Researcher: The target is a carrier domain-containing protein from Burkholderiaceae.

Target sequence: MPGFGSIASPSSGVTYERKKTFTTMNELDTELASLIIGELDIADLKLEDVSADTPLYGDGFGLDSIDILEIALLVSRKYGVELRSDNPDNKTIFASLGSLAAYVAANRTR

Starting minibinder: QSRRERERERYRLIREGFLRVAADNEALQRAVRRAFRRHPAEDRVDRAFALRRLFSEEQIEEALRIVRAARQ

Folding the sequences together gives this model.
Amino acid sequence: MPGFGSIASPSSGVTYERKKTFTTMNELDTELASLIIGELDIADLKLEDVSADTPLYGDGFGLDSIDILEIALLVSRKYGVELRSDNPDNKTIFASLGSLAAYVAANRTR
Amino acid sequence: QSRRERERERYRLIREGFLRVAADNEALQRAVRRAFRRHPAEDRVDRAFALRRLFSEEQIEEALRIVRAARQ
């Protein structure tokens, strides 16, 4: 009797309703996006137009180096995350909404 | 005003803010000018963390406050 349990395409139709690929935003992604948009007063960007893959600079949030400096201060204070200036991974951490959120999730103390 | 125009305007104002914070320190002034030598769109993360290394959190907030005051 072939065990057929591995193919439970768990509701393919349901998957289309709200669960998407890795570009979908979780709660921390959403919270962080809202913080960035609100604190930096980014009037031309709406929360529904961003995803975890949205770059923080360039064609995404459009942050400049000073915005990144402000976000680093905000994130460090809000989540108790250590953001060392000499971390070689800073470019990767600040590459996108999701990369910053993942770092915060893994390192937050509050 | 476009986002790129805002970036260029902010770039000049922020550089001036940091130079004011560094007014009594020639080595720090040179480091600020070096951090702002490249086009605003280049090396954004590196510039941010260079400034974070050079200045205390209080000094960074002072430089940013100068920019906010200049914009009203």

Modeller: All structures and binding outcomes here are computational estimates, and none has been measured.

Researcher: What happens with A48R, R52F and R53E in the binder's third helix?

Modeller: That variant comes out far behind the starting design in the prediction. Originally, A48 rests against target I68 and L69, R52 touches L69 and hydrogen-bonds to the L83 backbone, and R53 grazes S85. The variant has no reliable pose, so its contacts are unknown. Arginine may be too large for the alanine's place, but that replacement isn't isolated. The start remains the reference, the design to build on and compare against.

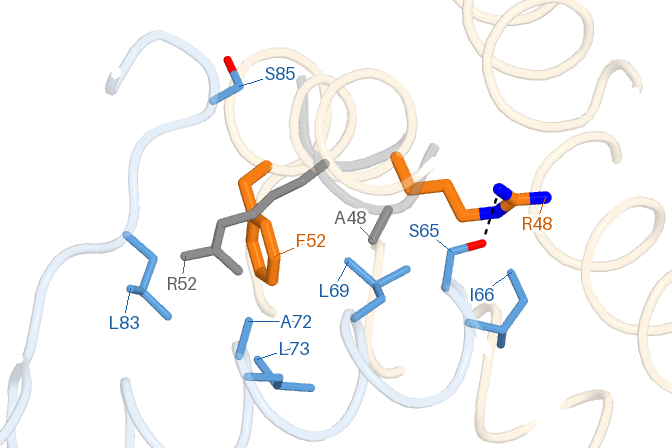
Binder R52F and A48R near target S65, L69 and L83, with old side chains gray, new ones orange and target residues blue. The close-ups each come from a single predicted structure, whose polar contacts are dashed; the text follows the consensus of the predictions, so the two can differ.

Researcher: And R44P with R52K, in the same helix?

Modeller: Predicted affinity is higher, and this becomes the reference. R44 lay against target Y57, D64 and S65 and hydrogen-bonded to the L63 backbone. Proline gives up that bond and meets Y57, S65 and I68, while K52 preserves the arginine's contacts. A compact, rigid ring may suit this partly hydrophobic spot, though either replacement could be responsible.

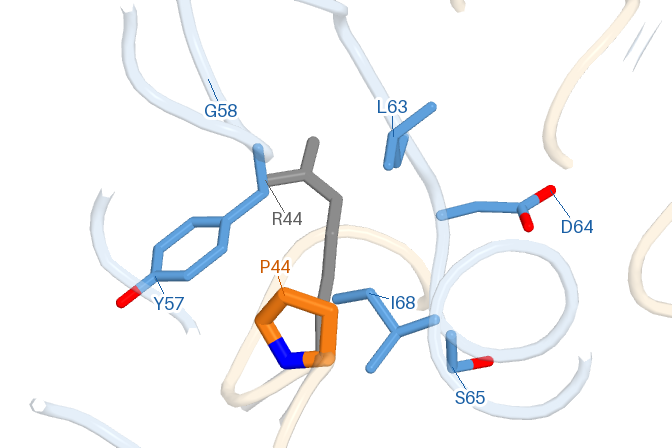
Binder R44P beside target Y57, S65 and I68.

Researcher: What does R10N do in helix 1?

Modeller: It comes out far ahead in the prediction and is carried forward. Arginine formed salt bridges with target D64 and D67. Asparagine sits against D64 and hydrogen-bonds to it, binder I14 and P44 now reach D64 too, and binder F18 meets target L69. The shorter side chain may let the surfaces settle together, outweighing the lost charge pairing.

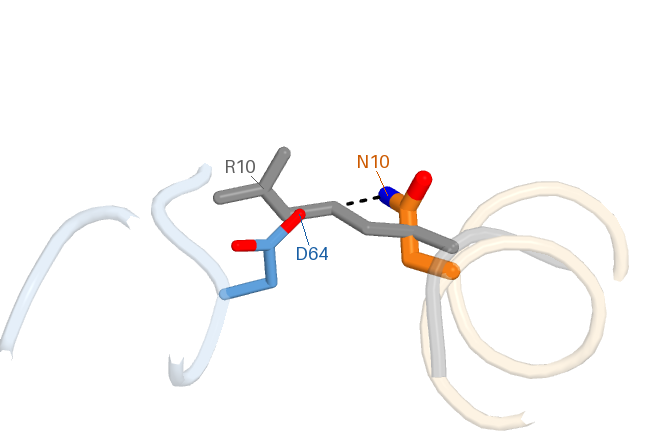
Binder R10N at target D64, with the old binder superimposed on the new pose.

Researcher: How about I14L, F49R and L64E together?

Modeller: By the model, that variant is far less likely to bind, and it cannot be placed with confidence. In the reference, I14 touches target D64 and I66, F49 lies against L83, S85, N90 and F94, and L64 meets I66 and E70. Putting charges into hydrophobic packing is a plausible cause.

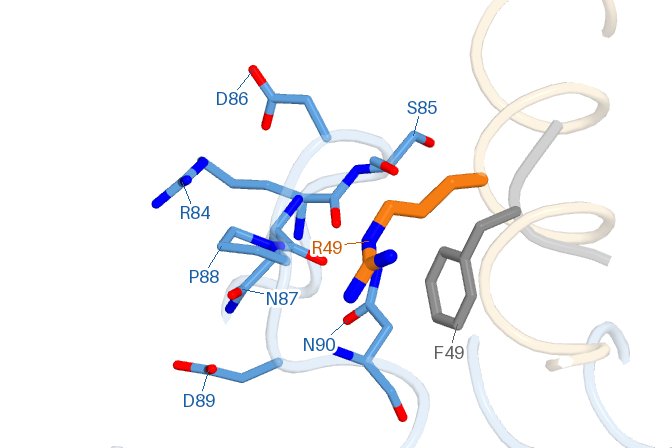
Binder F49R near target S85, D86 and N90, with the variant overlaid on the earlier design's pose.

Researcher: And I14T alone?

Modeller: It is predicted to be tolerated, with no gain, so the reference stands. Threonine keeps the helix 1 contact with target I66 and loses D64, suggesting that a smaller branched side chain suffices.

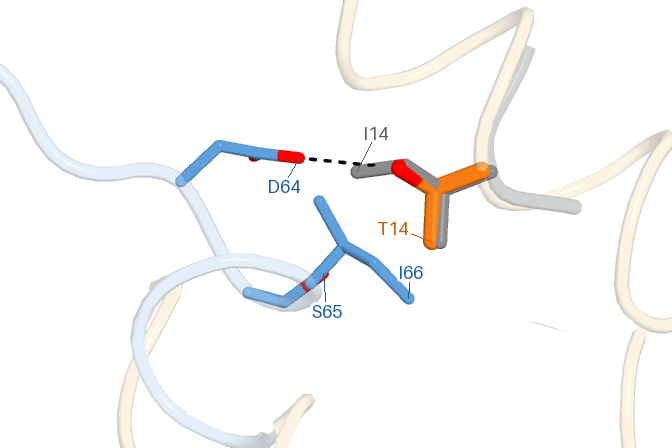
Binder I14T beside target D64 and I66.

Researcher: What about E57A in helix 4?

Modeller: Predicted affinity is about the same, and E57 stays. Glutamate lay against target L73 and formed a salt bridge with R77, whereas alanine only brushes L73. Binder R53 gains a backbone hydrogen bond to target S85. The bridge appears dispensable.

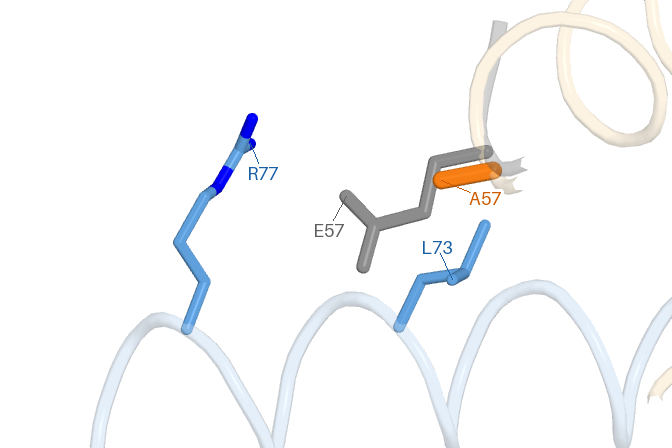
Binder E57A near target L73 and R77.

Researcher: Suppose V45M, F49M and E57D are combined.

Modeller: The combination is predicted to be very damaging. In helix 3, position 45 trades target Y57 for I68, and position 49 loses L83, F94 and its backbone hydrogen bond to S85. The shorter D57 keeps target L73 but no longer bridges to R77. Disturbed packing against the target's aromatic rings may matter, but no single replacement can be blamed.

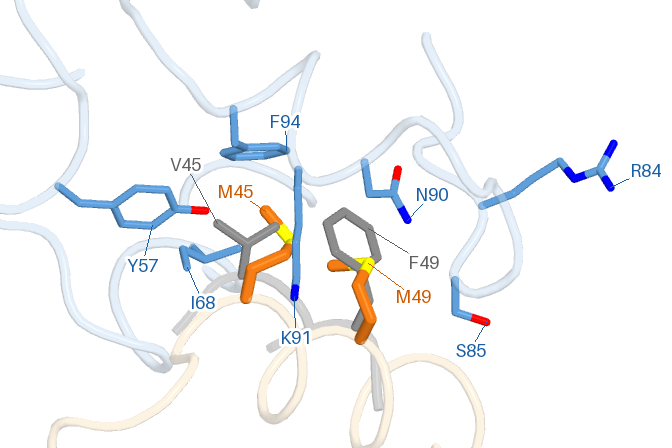
Binder V45M and F49M among target Y57, I68, N90 and F94.

Researcher: How does V67Y fare?

Modeller: It falls behind in the prediction. Valine in helix 4 touched target I66, while tyrosine finds no lasting partner. Binder N10 also loses its hydrogen bond to target D64, and binder R3 its salt bridge to D59. The ring probably fits poorly and shifts the binder.

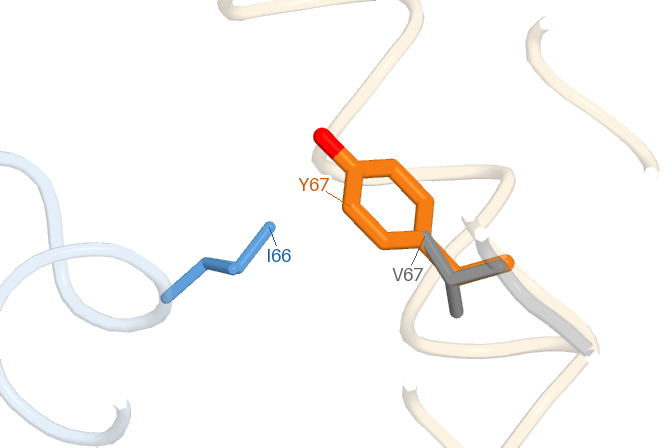
Binder V67Y near target I66, with the old binder superimposed on the new pose.

Researcher: What of F49Y with I60R?

Modeller: Predicted affinity is much lower, and no dependable pose emerges. F49 occupied the patch around target L83 and F94, and I60 in helix 4 covered target L69 and L73. A hydroxyl or a charge could be costly to bury on those greasy surfaces, though the effects can't be separated.

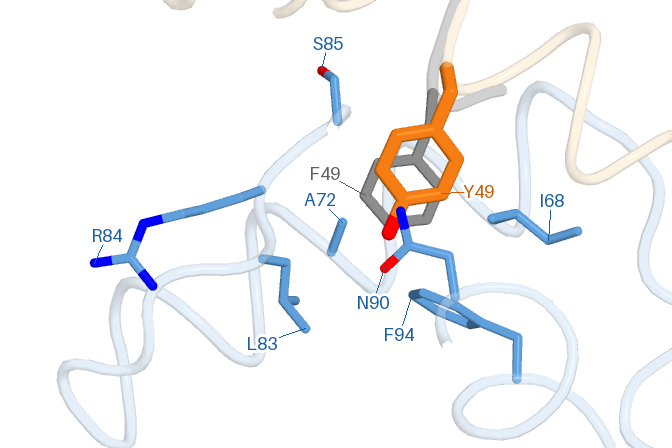
Binder F49Y near target L83, S85, N90 and F94.

Researcher: And A48Y by itself?

Modeller: That variant is less likely to bind, by the model. Alanine nestled against target S65, I68 and L69. Tyrosine keeps L69 and reaches A72, but loses the others. Helix 1 contacts change too, with binder E7 gaining target Y57 and binder F18 losing I66. Position 48 seems to need a small side chain.

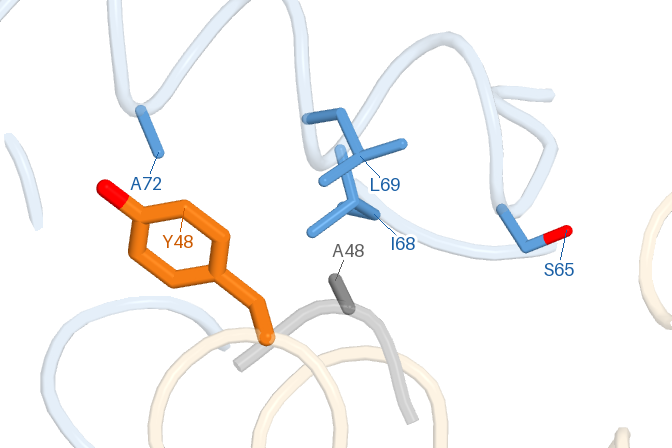
Binder A48Y among target S65, I68, L69 and A72.

Researcher: What about the aromatic replacements I14W, E61Y and R71Y?

Modeller: Together they are predicted to be damaging. W14 keeps target I66 but loses D64. In helix 4, Y61 exchanges a salt bridge with target R77 for contact with L73, and Y71 offers nothing steady in place of the bridges to D64 and D67. Lost charge pairing may contribute, as may the loss of binder N10's hydrogen bond.

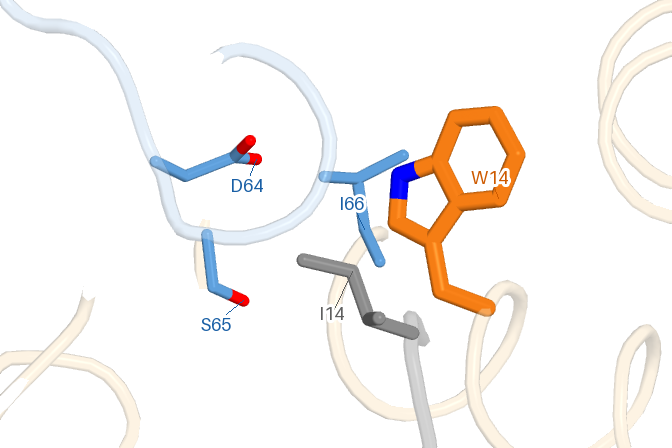
Binder I14W beside target D64, S65 and I66.

Researcher: How do R34E, F49M and L64I do?

Modeller: They come out ahead in the prediction and form the new reference. Position 34 in helix 2 has no stable target contact before or after. M49 retains target S85 and N90 but loses L83 and F94, and I64 touches I66 and E70 as leucine did. Binder K52 and R53 gain contact with target S85, R53 hydrogen-bonding to its backbone, which may compensate. The credit can't be assigned, but methionine at 49, earlier part of a losing combination, is evidently acceptable in this one.

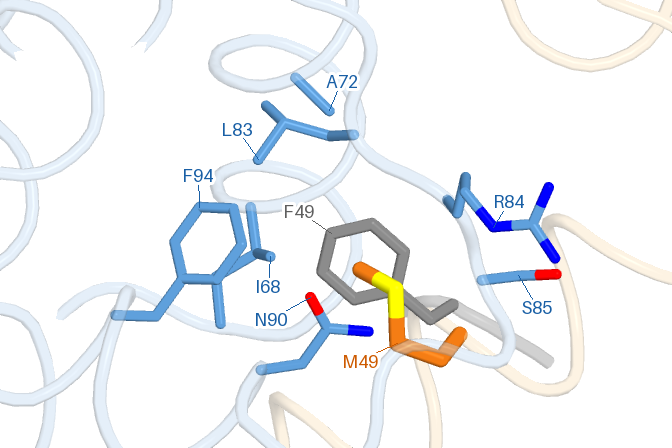
Binder F49M near target L83, S85, N90 and F94.

Researcher: What if I14T comes with R37E and R47F?

Modeller: Predicted affinity drops. T14 again keeps only target I66, position 37 in helix 2 stays out of steady contact, and F47 touches target S65 as arginine did. Binder N10 loses its packing against D64. Since I14T was neutral earlier, suspicion falls on its companions, but the contacts don't clearly explain the result.

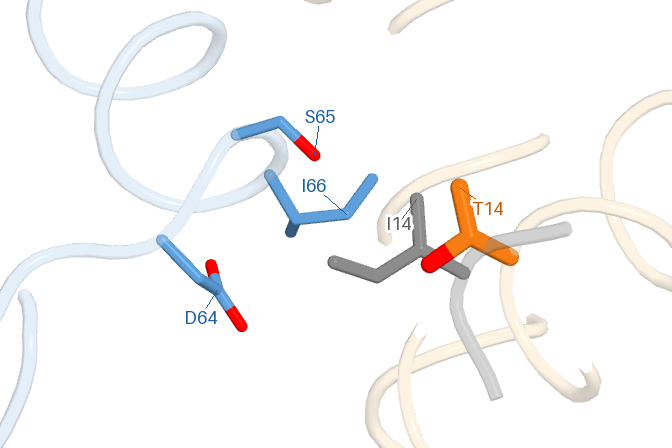
Binder I14T with target D64, S65 and I66.

Researcher: And D46G with K52L, in helix 3?

Modeller: The variant comes out level in the prediction and isn't adopted. Glycine gives up the salt bridge to target K91. Leucine keeps target L69 and S85 but lacks lysine's hydrogen bond to the L83 backbone. Gains elsewhere, including binder M49 against target F94, may offset these losses.

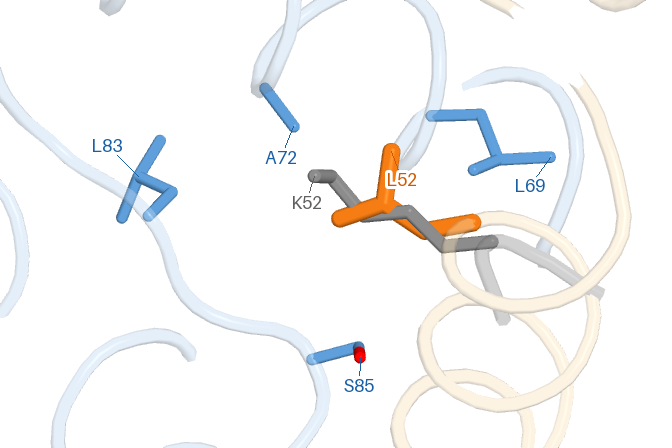
Binder K52L near target L69, L83 and S85.

Researcher: What follows from D43K and R53Y?

Modeller: Binding is about as likely as before, by the model, so the reference is unchanged. Loop residue 43 loses its salt bridge to target K91, and Y53 only skims S85, without arginine's hydrogen bond. Binder M49 and K52 gain packing against target F94 and L83, respectively. Neither lost bond looks essential.

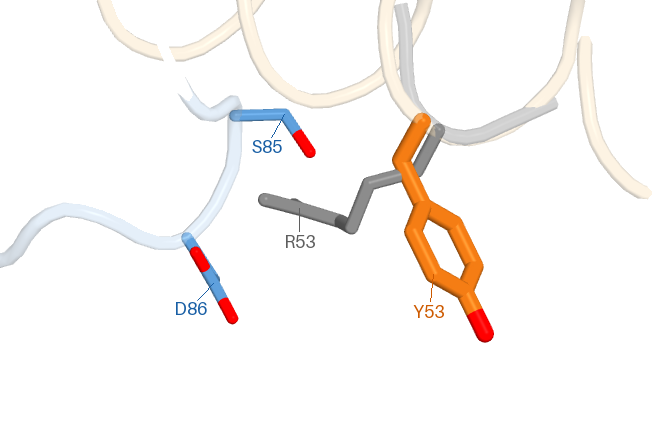
Binder R53Y beside target S85 and D86.

Researcher: How about N10R, K52Y and I64F?

Modeller: That set lands far behind in the prediction. R10 forms salt bridges with target D64, D67 and E70, Y52 leans on L83 instead of hydrogen-bonding to it, and F64 adds L69. However, binder R3 loses target G58 and D59, and binder I14 loses D64. Reversing the favorable R10N is a likely contributor, although the aromatic replacements may share the cost.

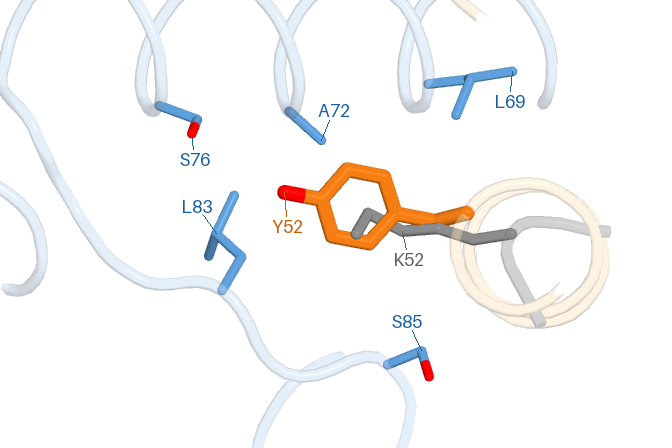
Binder K52Y among target L69, A72, L83 and S85.

Researcher: And I14T paired with D46G?

Modeller: The pair is predicted to be tolerated, without advantage, and isn't kept. T14 holds target I66 but not D64, and G46 loses the bridge to K91. Binder R47 gains a hydrogen bond to target S65, and binder M49 reaches F94, perhaps balancing the losses.

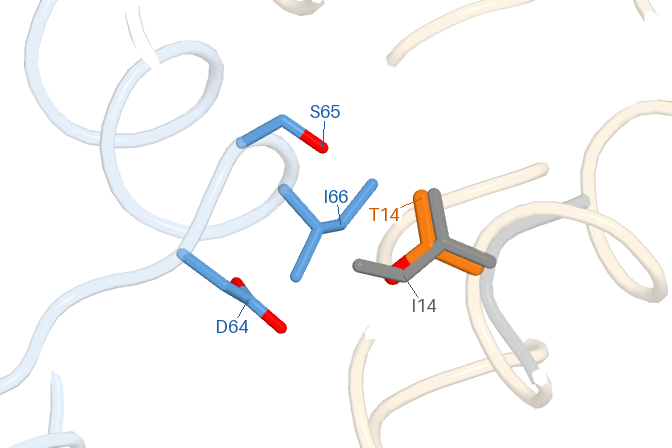
Binder I14T next to target D64 and I66.

Researcher: Which design is best overall?

Modeller: The one carrying R10N, R34E, R44P, F49M, R52K and L64I. It comes out far ahead of the start in the prediction, with a confidently modelled interface.

Final sequence: QSRRERERENYRLIREGFLRVAADNEALQRAVREAFRRHPAEDPVDRAMALKRLFSEEQIEEAIRIVRAARQ

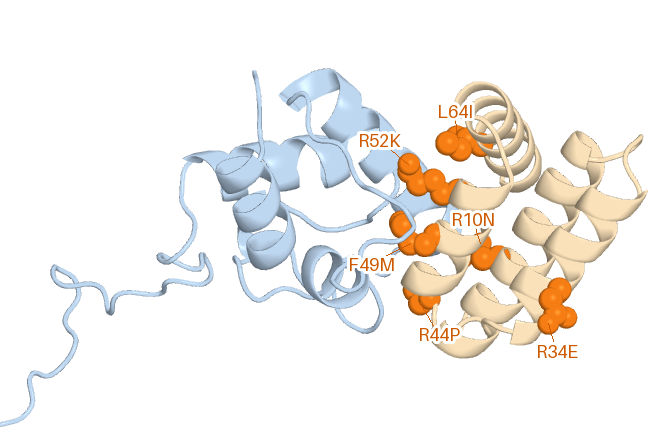
The whole final complex, with the target pale blue, the binder pale orange and side chains that differ from the start as orange spheres.

Researcher: What does this target want from a binder?

Modeller: The predictions favor hydrophobic cover for target I66, I68 and L69, supplied by binder I14, F18, A48, L51, I60, I64 and V67, with 48 and 67 kept small. Binder P44 and V45 cover target Y57, and phenylalanine or methionine at 49 sits against S85 and N90. The clearest preference is at binder position 10, for short, neutral asparagine over arginine beside target D64.

Around that core, binder R3, E61, R68 and R71 pair with opposite charges on the target, though none is tested alone. The salt bridges from binder 43, 46 and 57 each appear optional. The predictions argue against tyrosine at 48 or 67 and, less directly, against charges at 48, 49, 60 or 64. They seem to favor a close fit over additional salt bridges.